User: What kind of surface does this minibinder cover on its target, a GNAT family acetyltransferase from Streptococcus?

Target: MLISNGDMEKRPVRLLSKEYKKVKKLYESAFPAYERLPYLPLVLLATRKNTHFDAYYDGDTFCGFTYSVMSKEAVYILFLAVNDVHRGKGYGSAILEDFKERAGQRALVLTIEPLESDAKNYDERLKRLTFYERNGFKATPYTYHEGKEYYTVLATHDHLDEKELETLFKRAICYMVPVKLTK

Starting binder: MKEGDKMLKIPKVAFYNNGKLVITQFVAIFHEDGSIEKFYYIFIKDGKKEEFVKVPLKEAEDFLFDVLKN

This is the structural model for those sequences.
């Protein structure tokens, strides 16, 4: 698949934008309550440097959104969701290609629910892991802890400094919840 | 705020819209009984008029939309 920034338009999610309500609706449907942070703080914090809250469009079609925080060494994708009615059209991979172009030499980093054989949503977890592996991500030795929840850390690069990565994760949410990395 | 409570203050976010300066700060208070109070401190300067309010998180969205539309 050939992907360029000119094929998909990005529009920032701001308080008085058309995107505010569209993205809120998808955010609340795509992420269960235990994975969500309060929406208004996310929107307001996205006006800060190196934070990007973007809605993606293919022409007039709302395709999905991302929330990301960048450092010198990495781009952390906090949230990525594709509109359910547009699944299977390559939009997820197109969004990730946009990130790869913008990241330059920086690693892309994200978290997913771990692949556990007894999980009730095992098939969904496997599909998500497979999707990211197809797009150049691989598991790191790190587990991301947010309160009682834990997630596998995936990245496009092999060697990520643990302290720098933990700092990025904490700053991304402005320390709203306790965050810790473990091996 | 009671003794024994823990307060989390997130850095202020300031912006301009329609000639208004708006400064917001998210605050969470963690009470000893396990309850969590979430709200915003919001400062608004519109010309010479200044306003400072405490707005519960549930109401902050509507409040800010209202302030910024007018």
């Amino acid at each position: 698949m050939l992907i360029s920034n000119g094929d998909m338009e990005k529009r920032p999610v701001r308080l008085l934008s058309k995107e505010y309500k569209k993205v809120k609706k998808l955010y609340e449907s795509a992420f269960p309550a235990y994975e969500r942070l309060p929406y208004l703080p996310l929107v307001l914090l996205a006006t800060r440097k190196n934070t990007h809250f973007d809605a993606y469009y293919d022409g007039d079609t709302f395709c999905g959104f991302t929330y990301s925080v960048m450092s010198k060494e990495a781009v952390y994708i906090l949230f990525l969701a594709v509109n359910d009615v547009h699944r299977g059209k390559g939009y997820g991979s197109a969004i990730l290609e946009d990130f790869k172009e913008r990241a330059g030499q920086r690693a892309l980093v994200l978290t997913i629910e771990p692949l556990e054989s007894d999980a009730k949503n095992y098939d969904e977890r496997l599909k998500r892991l497979t999707f990211y592996e197809r797009n150049g991500f691989k598991a790191t030795p790190y587990t991301y802890h947010e309160g009682k929840e834990y997630y596998t850390v995936l990245a496009t690069h092999d060697h990520l400094d643990e302290k720098e990565l933990e700092t990025l994760f904490k700053r991304a949410i402005c320390y709203m919840v306790p965050v810790k990395l473990t091996k | 705020m009671k003794e024994g409570d823990k307060m989390l203050k997130i850095p202020k976010v300031a912006f301009y819209n329609n000639g208004k300066l708006v400064i917001t700060q998210f605050v969470a208070i963690f009470h000893e009984d396990g309850s969590i109070e979430k709200f915003y401190y919001i400062f608004i300067k519109d010309g010479k008029k200044e306003e400072f309010v405490k707005v519960p998180l549930k109401e902050a969205e509507d409040f800010l939309f209202d302030v910024l539309k007018n």

Expert: It covers a largely hydrophobic patch. The target presents Leu40, Pro41 and Leu44 on a helix, with Leu15, Leu16, Pro38 and Cys174 through Met176 in loops. Its helical Tyr20 and Lys24 offer polar partners. The binder meets them with its strands, a loop and a helix. Every structure and outcome here is computed, with no affinity measured.

User: So if I introduce p.Asn17Gln, p.Ala60Val and p.Phe65Asn, does predicted binding go down?

Expert: Yes, it drops sharply in the prediction. Binder Phe65 originally rests against target Leu15, Leu16 and Tyr20, while Asn17 and Ala60 only graze target Leu16 and Leu40, respectively. The variant has no reliable placement. Trading an aromatic ring for a small polar amide is a plausible cause, but this round cannot separate the mutations. The starting design remains the current lead.

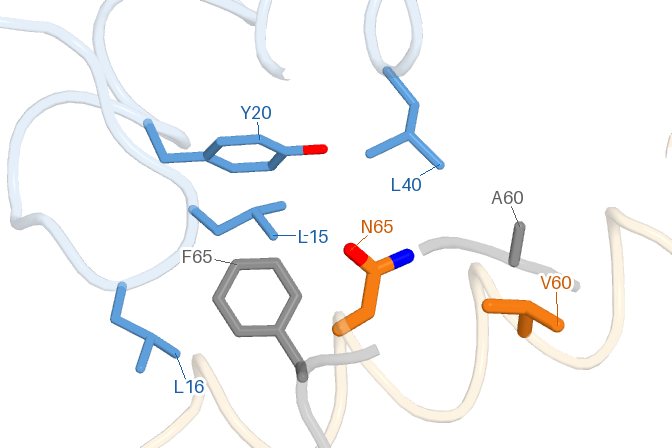
Binder p.Phe65Asn and p.Ala60Val are laid onto the earlier pose, with old side chains gray, new ones orange and target Leu15, Leu16, Tyr20 and Leu40 blue. In every panel, a dashed line is a polar contact in that particular model; the text follows the consensus of the predictions, so the two can differ.

User: Would p.Phe15Lys disrupt modelled binding to the target?

Expert: Yes, modelled binding is severely disrupted. Phe15, on the binder's second strand, lies against target Leu44. With lysine, no dependable pose emerges, perhaps because a charged group is costly to bury beside leucine.

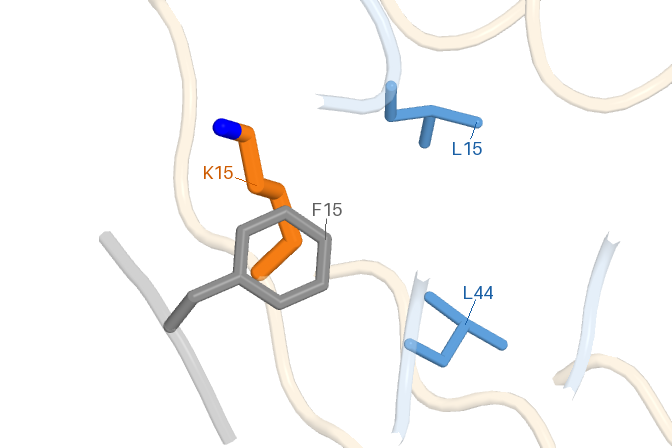
Binder p.Phe15Lys is shown with target Leu15 and Leu44.

User: Does p.Ile10Leu weaken the predicted interaction between binder and target?

Expert: No, the predicted interaction tightens greatly, and this becomes the current lead. In this binder loop, isoleucine touches target Cys174 and Met176. Leucine keeps only Met176, but binder Pro11 and Val13 now reach target Leu45. The different side-chain shape may let the neighbouring segment settle more closely.

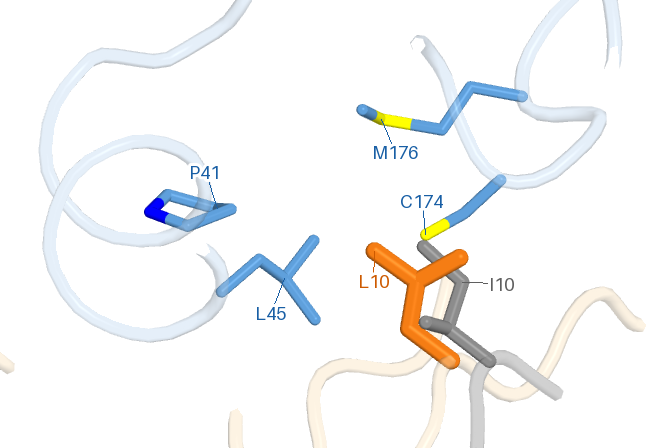
Binder p.Ile10Leu is shown with target Pro41, Leu45, Cys174 and Met176.

User: If I add p.Thr24Met to that lead, does computed binding go down?

Expert: Yes, computed binding falls steeply. Thr24 sits on the binder's third strand against target Leu44. The methionine variant cannot be placed with confidence, so I can only infer that its longer side chain lacks room.

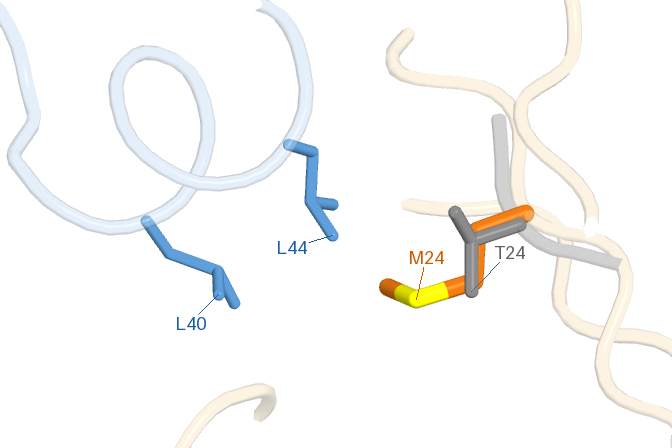
Binder p.Thr24Met appears with target Leu40 and Leu44.

User: Would p.Lys38Arg, p.Leu57Ala and p.Glu61Gln together disrupt predicted binding?

Expert: Yes, predicted binding is badly disrupted. On the binder's helix, Leu57 contacts target Pro38, while Glu61 leans on target Tyr20, hydrogen-bonds to it and forms a salt bridge with target Lys24. Binder Lys38, on the fourth strand, only brushes Pro38. Alanine removes hydrophobic bulk and glutamine removes the bridge's negative charge. Either could matter, but the variant has no trustworthy pose and neither mutation is isolated.

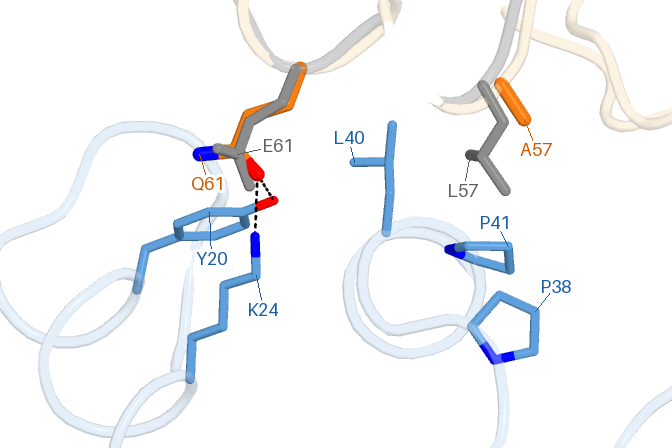
Binder p.Glu61Gln and p.Leu57Ala appear with target Tyr20, Lys24, Pro38, Leu40 and Pro41.

User: Does p.Lys48Asp weaken the modelled interaction?

Expert: No, the modelled interaction is essentially unaffected. Neither residue in this binder loop holds a lasting contact with the target, which probably explains why reversing the charge is tolerated. Binder Val13 loses touch with target Leu45 at no evident cost. The current lead keeps Lys48.

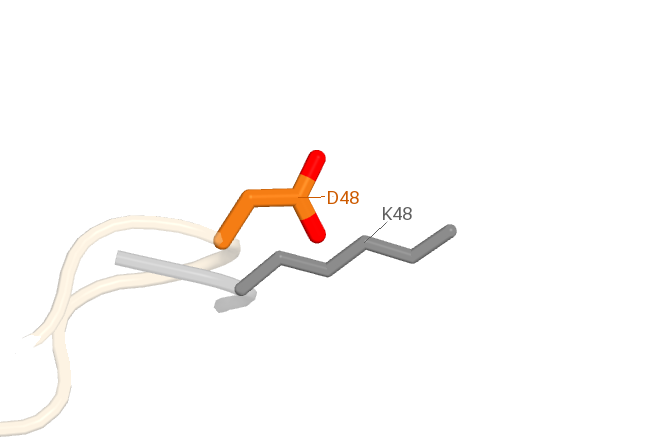
Binder p.Lys48Asp is shown with no target residue close enough to draw.

User: So if I introduce p.Thr24Val, does predicted binding go down?

Expert: Yes, it is predicted to drop, so Thr24 stays. Valine is about threonine's size but only skims target Leu44. Other contacts shift too: binder Leu10 gains target Leu45 and Phe15 gains Leu44, while binder Pro11 and Val13 lose Leu45 and Leu57 lets go of Pro38. Replacing the hydroxyl with a methyl seems to alter how the binder sits.

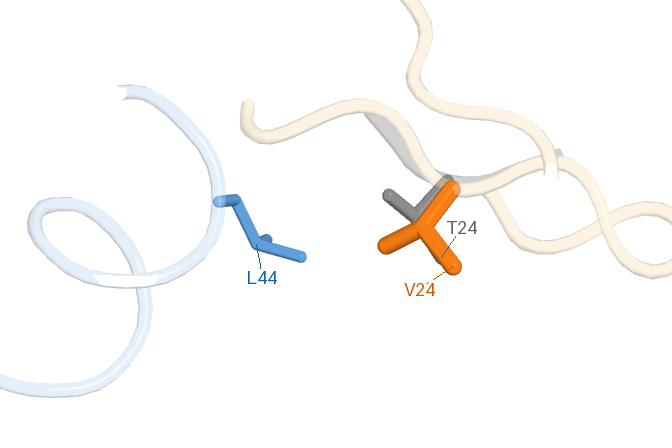
Binder p.Thr24Val is shown beside target Leu44.

User: Would p.Ala28Leu disrupt computed binding?

Expert: No, it greatly enhances computed binding. Ala28, on the binder's third strand, makes no consistent target contact. Leucine reaches target Met176, and binder Phe26 now meets that methionine too. The larger side chain likely fills an empty hydrophobic space. The current lead now carries Leu10 and Leu28.

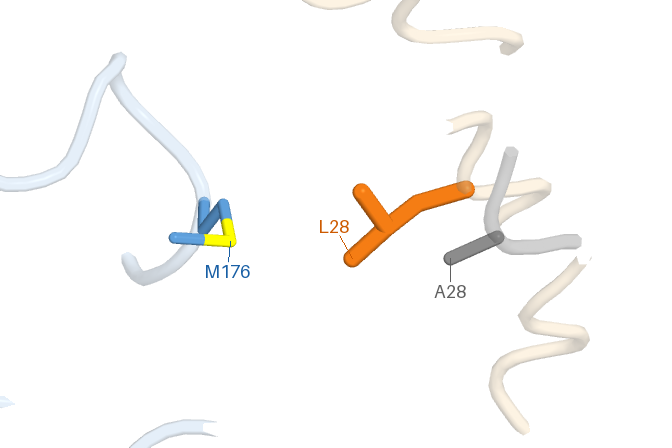
Binder p.Ala28Leu is shown beside target Met176.

User: Do p.Leu28Phe, p.Leu57Arg and p.Leu68Gln weaken the predicted interaction?

Expert: Yes, they weaken it drastically in the prediction. In the current lead, binder Leu28 contacts target Met176, Leu57 covers target Pro38 and Pro41, and helical Leu68 meets target Leu15 and Leu16. The mutations bring bulk, charge and polarity to these nonpolar contacts, and no convincing pose results. Their separate shares of the loss are unknown.

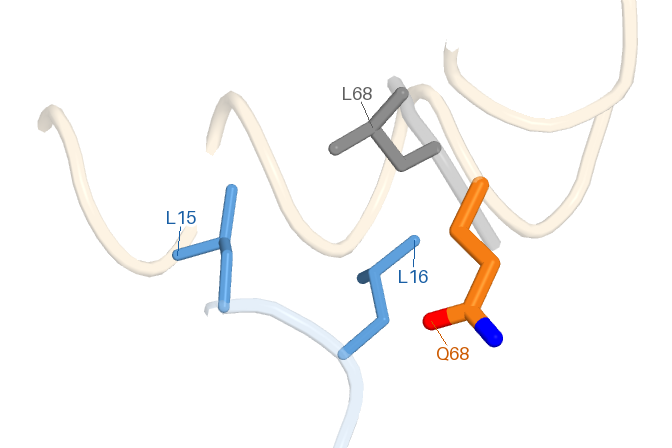
Binder p.Leu68Gln appears with target Leu15 and Leu16.

User: If I make p.Leu10Val, does modelled binding go down?

Expert: No, modelled binding holds steady. In the current lead, Leu10 touches both target Cys174 and Met176. Valine keeps these and adds target Leu45, while binder Pro11 loses target Leu45 and Arg48. The gain and losses may offset each other, and Leu10 stays.

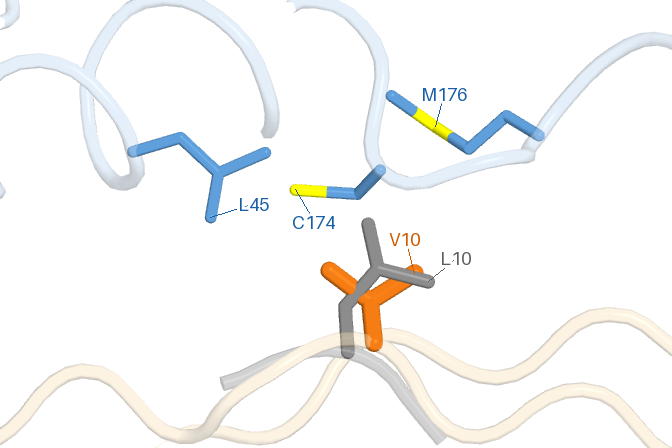
Binder p.Leu10Val appears with target Leu45, Cys174 and Met176.

User: Would p.Leu10Lys disrupt predicted binding?

Expert: Yes, predicted binding suffers heavily. Lysine still lies against target Cys174 and Met176 and even adds a hydrogen bond to the Cys174 backbone, so the contacts alone do not explain it. Stripping water from a charged amine may cost more than that bond repays.

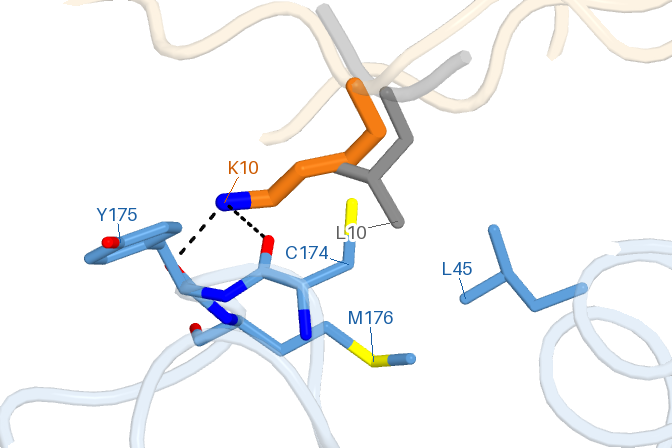
Binder p.Leu10Lys is shown with target Leu45, Cys174, Tyr175 and Met176.

User: Does p.Tyr40Phe weaken the computed interaction?

Expert: No, the computed interaction is about the same. From the binder's fourth strand, either ring covers target Leu40, Pro41 and Leu44, suggesting that the hydroxyl contributes little. The current lead retains tyrosine.

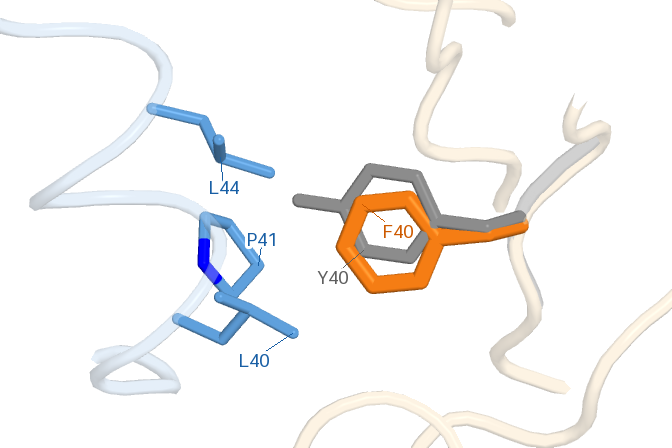
Binder p.Tyr40Phe is shown with target Leu40, Pro41 and Leu44.

User: So if I combine p.Leu10Phe, p.Phe15Leu and p.Tyr40Phe, does predicted binding go down?

Expert: No, it is predicted to hold steady, and the current lead stands. Binder Phe10 keeps target Met176 and exchanges Cys174 for Leu37 and Leu45. Binder positions 15 and 40 keep their partners, while Phe26 loses target Met176. These hydrophobic swaps appear acceptable as a set.

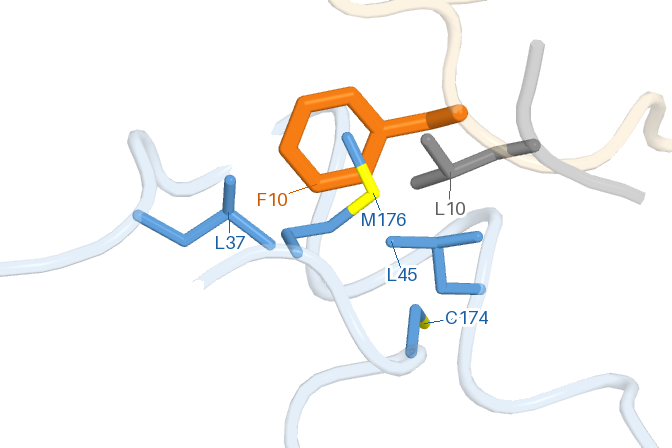
Binder p.Leu10Phe appears with target Leu37, Leu45, Cys174 and Met176.

User: Would p.Leu10Phe with p.Tyr16Ser and p.His31Lys disrupt modelled binding?

Expert: Yes, modelled binding declines. Here Phe10 touches target Cys174 and Met176 as leucine does, and binder Phe26 again loses Met176. Binder strand positions 16 and 31 have no persistent target contact before or after. The contacts do not settle why this round differs from the previous one, though an effect on the binder's own sheet is possible.

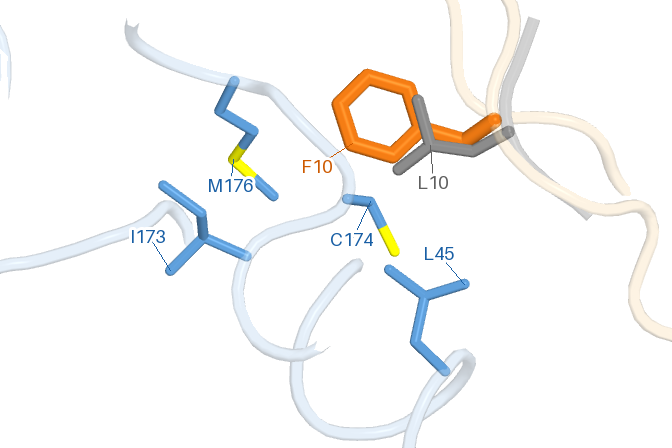
Binder p.Leu10Phe appears with target Leu45, Ile173, Cys174 and Met176.

User: Does p.Leu28Phe alone weaken the predicted interaction?

Expert: Yes, it weakens the predicted interaction, though less than it does together with the mutations at 57 and 68. Phenylalanine still reaches target Met176, but binder Pro11 loses target Leu45. The rigid ring may fit less comfortably than leucine, which stays.

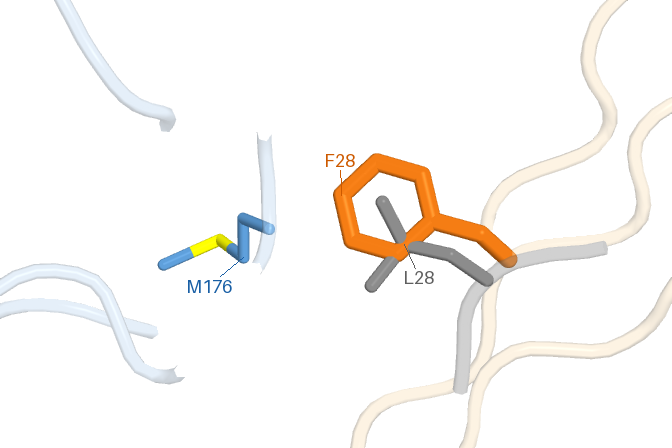
Binder p.Leu28Phe is shown beside target Met176.

User: If I introduce p.Val53Ile, does computed binding go down?

Expert: No, computed binding stays level. Neither side chain on the binder's fifth strand steadily engages the target, so the extra carbon probably has nothing to add. The current lead is unchanged.

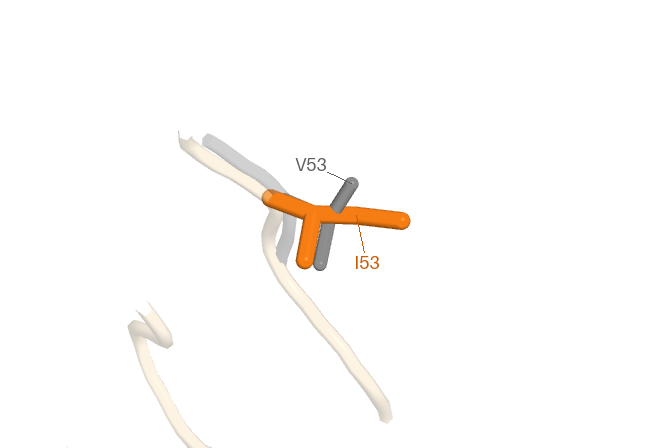
Binder p.Val53Ile is shown with no target residue near enough to draw.

User: Would p.Phe15Leu, p.Lys38Gln and p.Lys69Leu disrupt predicted binding?

Expert: No, they enhance predicted binding, and all three join the current lead. Each position keeps its partner: binder Leu15 meets target Leu44, Gln38 grazes target Pro38, and helical Leu69 rests on target Leu16. Binder Asn17 also settles against Leu16, while Leu68 loses target Leu15. Leucine at 69 plausibly suits its nonpolar neighbour better than lysine, but the credit belongs to the combination.

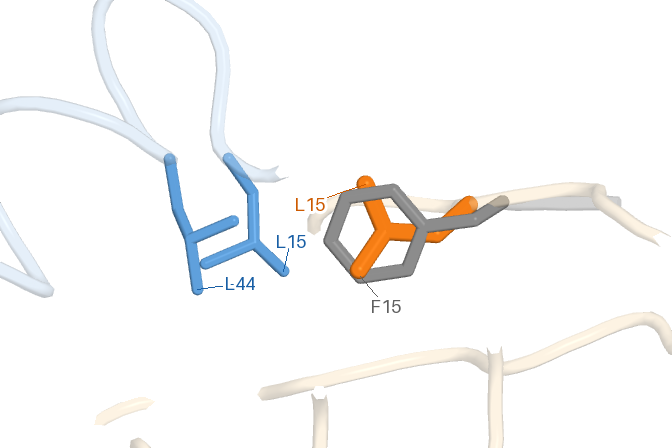
Binder p.Phe15Leu is shown with target Leu15 and Leu44.

User: Which design ranks highest overall?

Expert: The one carrying p.Ile10Leu, p.Phe15Leu, p.Ala28Leu, p.Lys38Gln and p.Lys69Leu. Its interface is confidently modelled, and its predicted binding is far better than the starting design's.

Final binder: MKEGDKMLKLPKVALYNNGKLVITQFVLIFHEDGSIEQFYYIFIKDGKKEEFVKVPLKEAEDFLFDVLLN

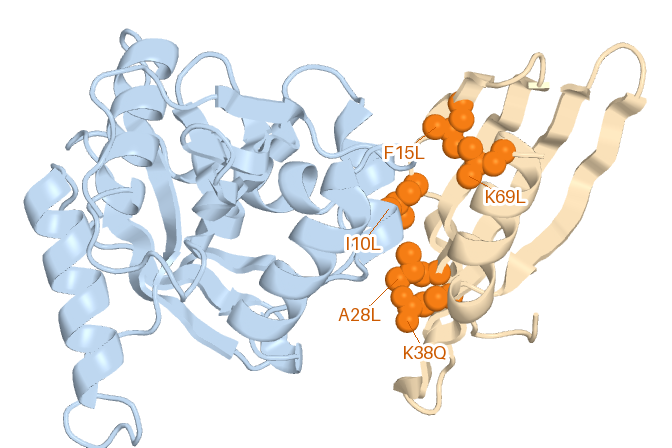
The final complex shows the target in pale blue and the binder in pale orange, with side chains that differ from the start as orange spheres.

User: What does this target want from a binder?

Expert: The predictions favor hydrophobic side chains of a fitting size. Around target Met176, that means leucine at binder positions 10 and 28, supported by Phe26. At 28, leucine beats both alanine and phenylalanine. At 10, it beats isoleucine, although valine matches it once Leu28 is present.

Against the target helix bearing Leu44, they favor leucine or phenylalanine at binder position 15, threonine at 24, and tyrosine or phenylalanine at 40. The top design's helix lays Leu57 on the target's prolines and Leu64, Phe65, Leu68 and Leu69 around target Leu15 and Leu16, with Glu61 pairing with target Tyr20 and Lys24. The case for those helix residues rests on contacts and combined mutations only.

The predictions argue against lysine at binder positions 10 or 15, methionine or valine at 24, and combinations that strip the helix of hydrophobic contacts or its salt bridge.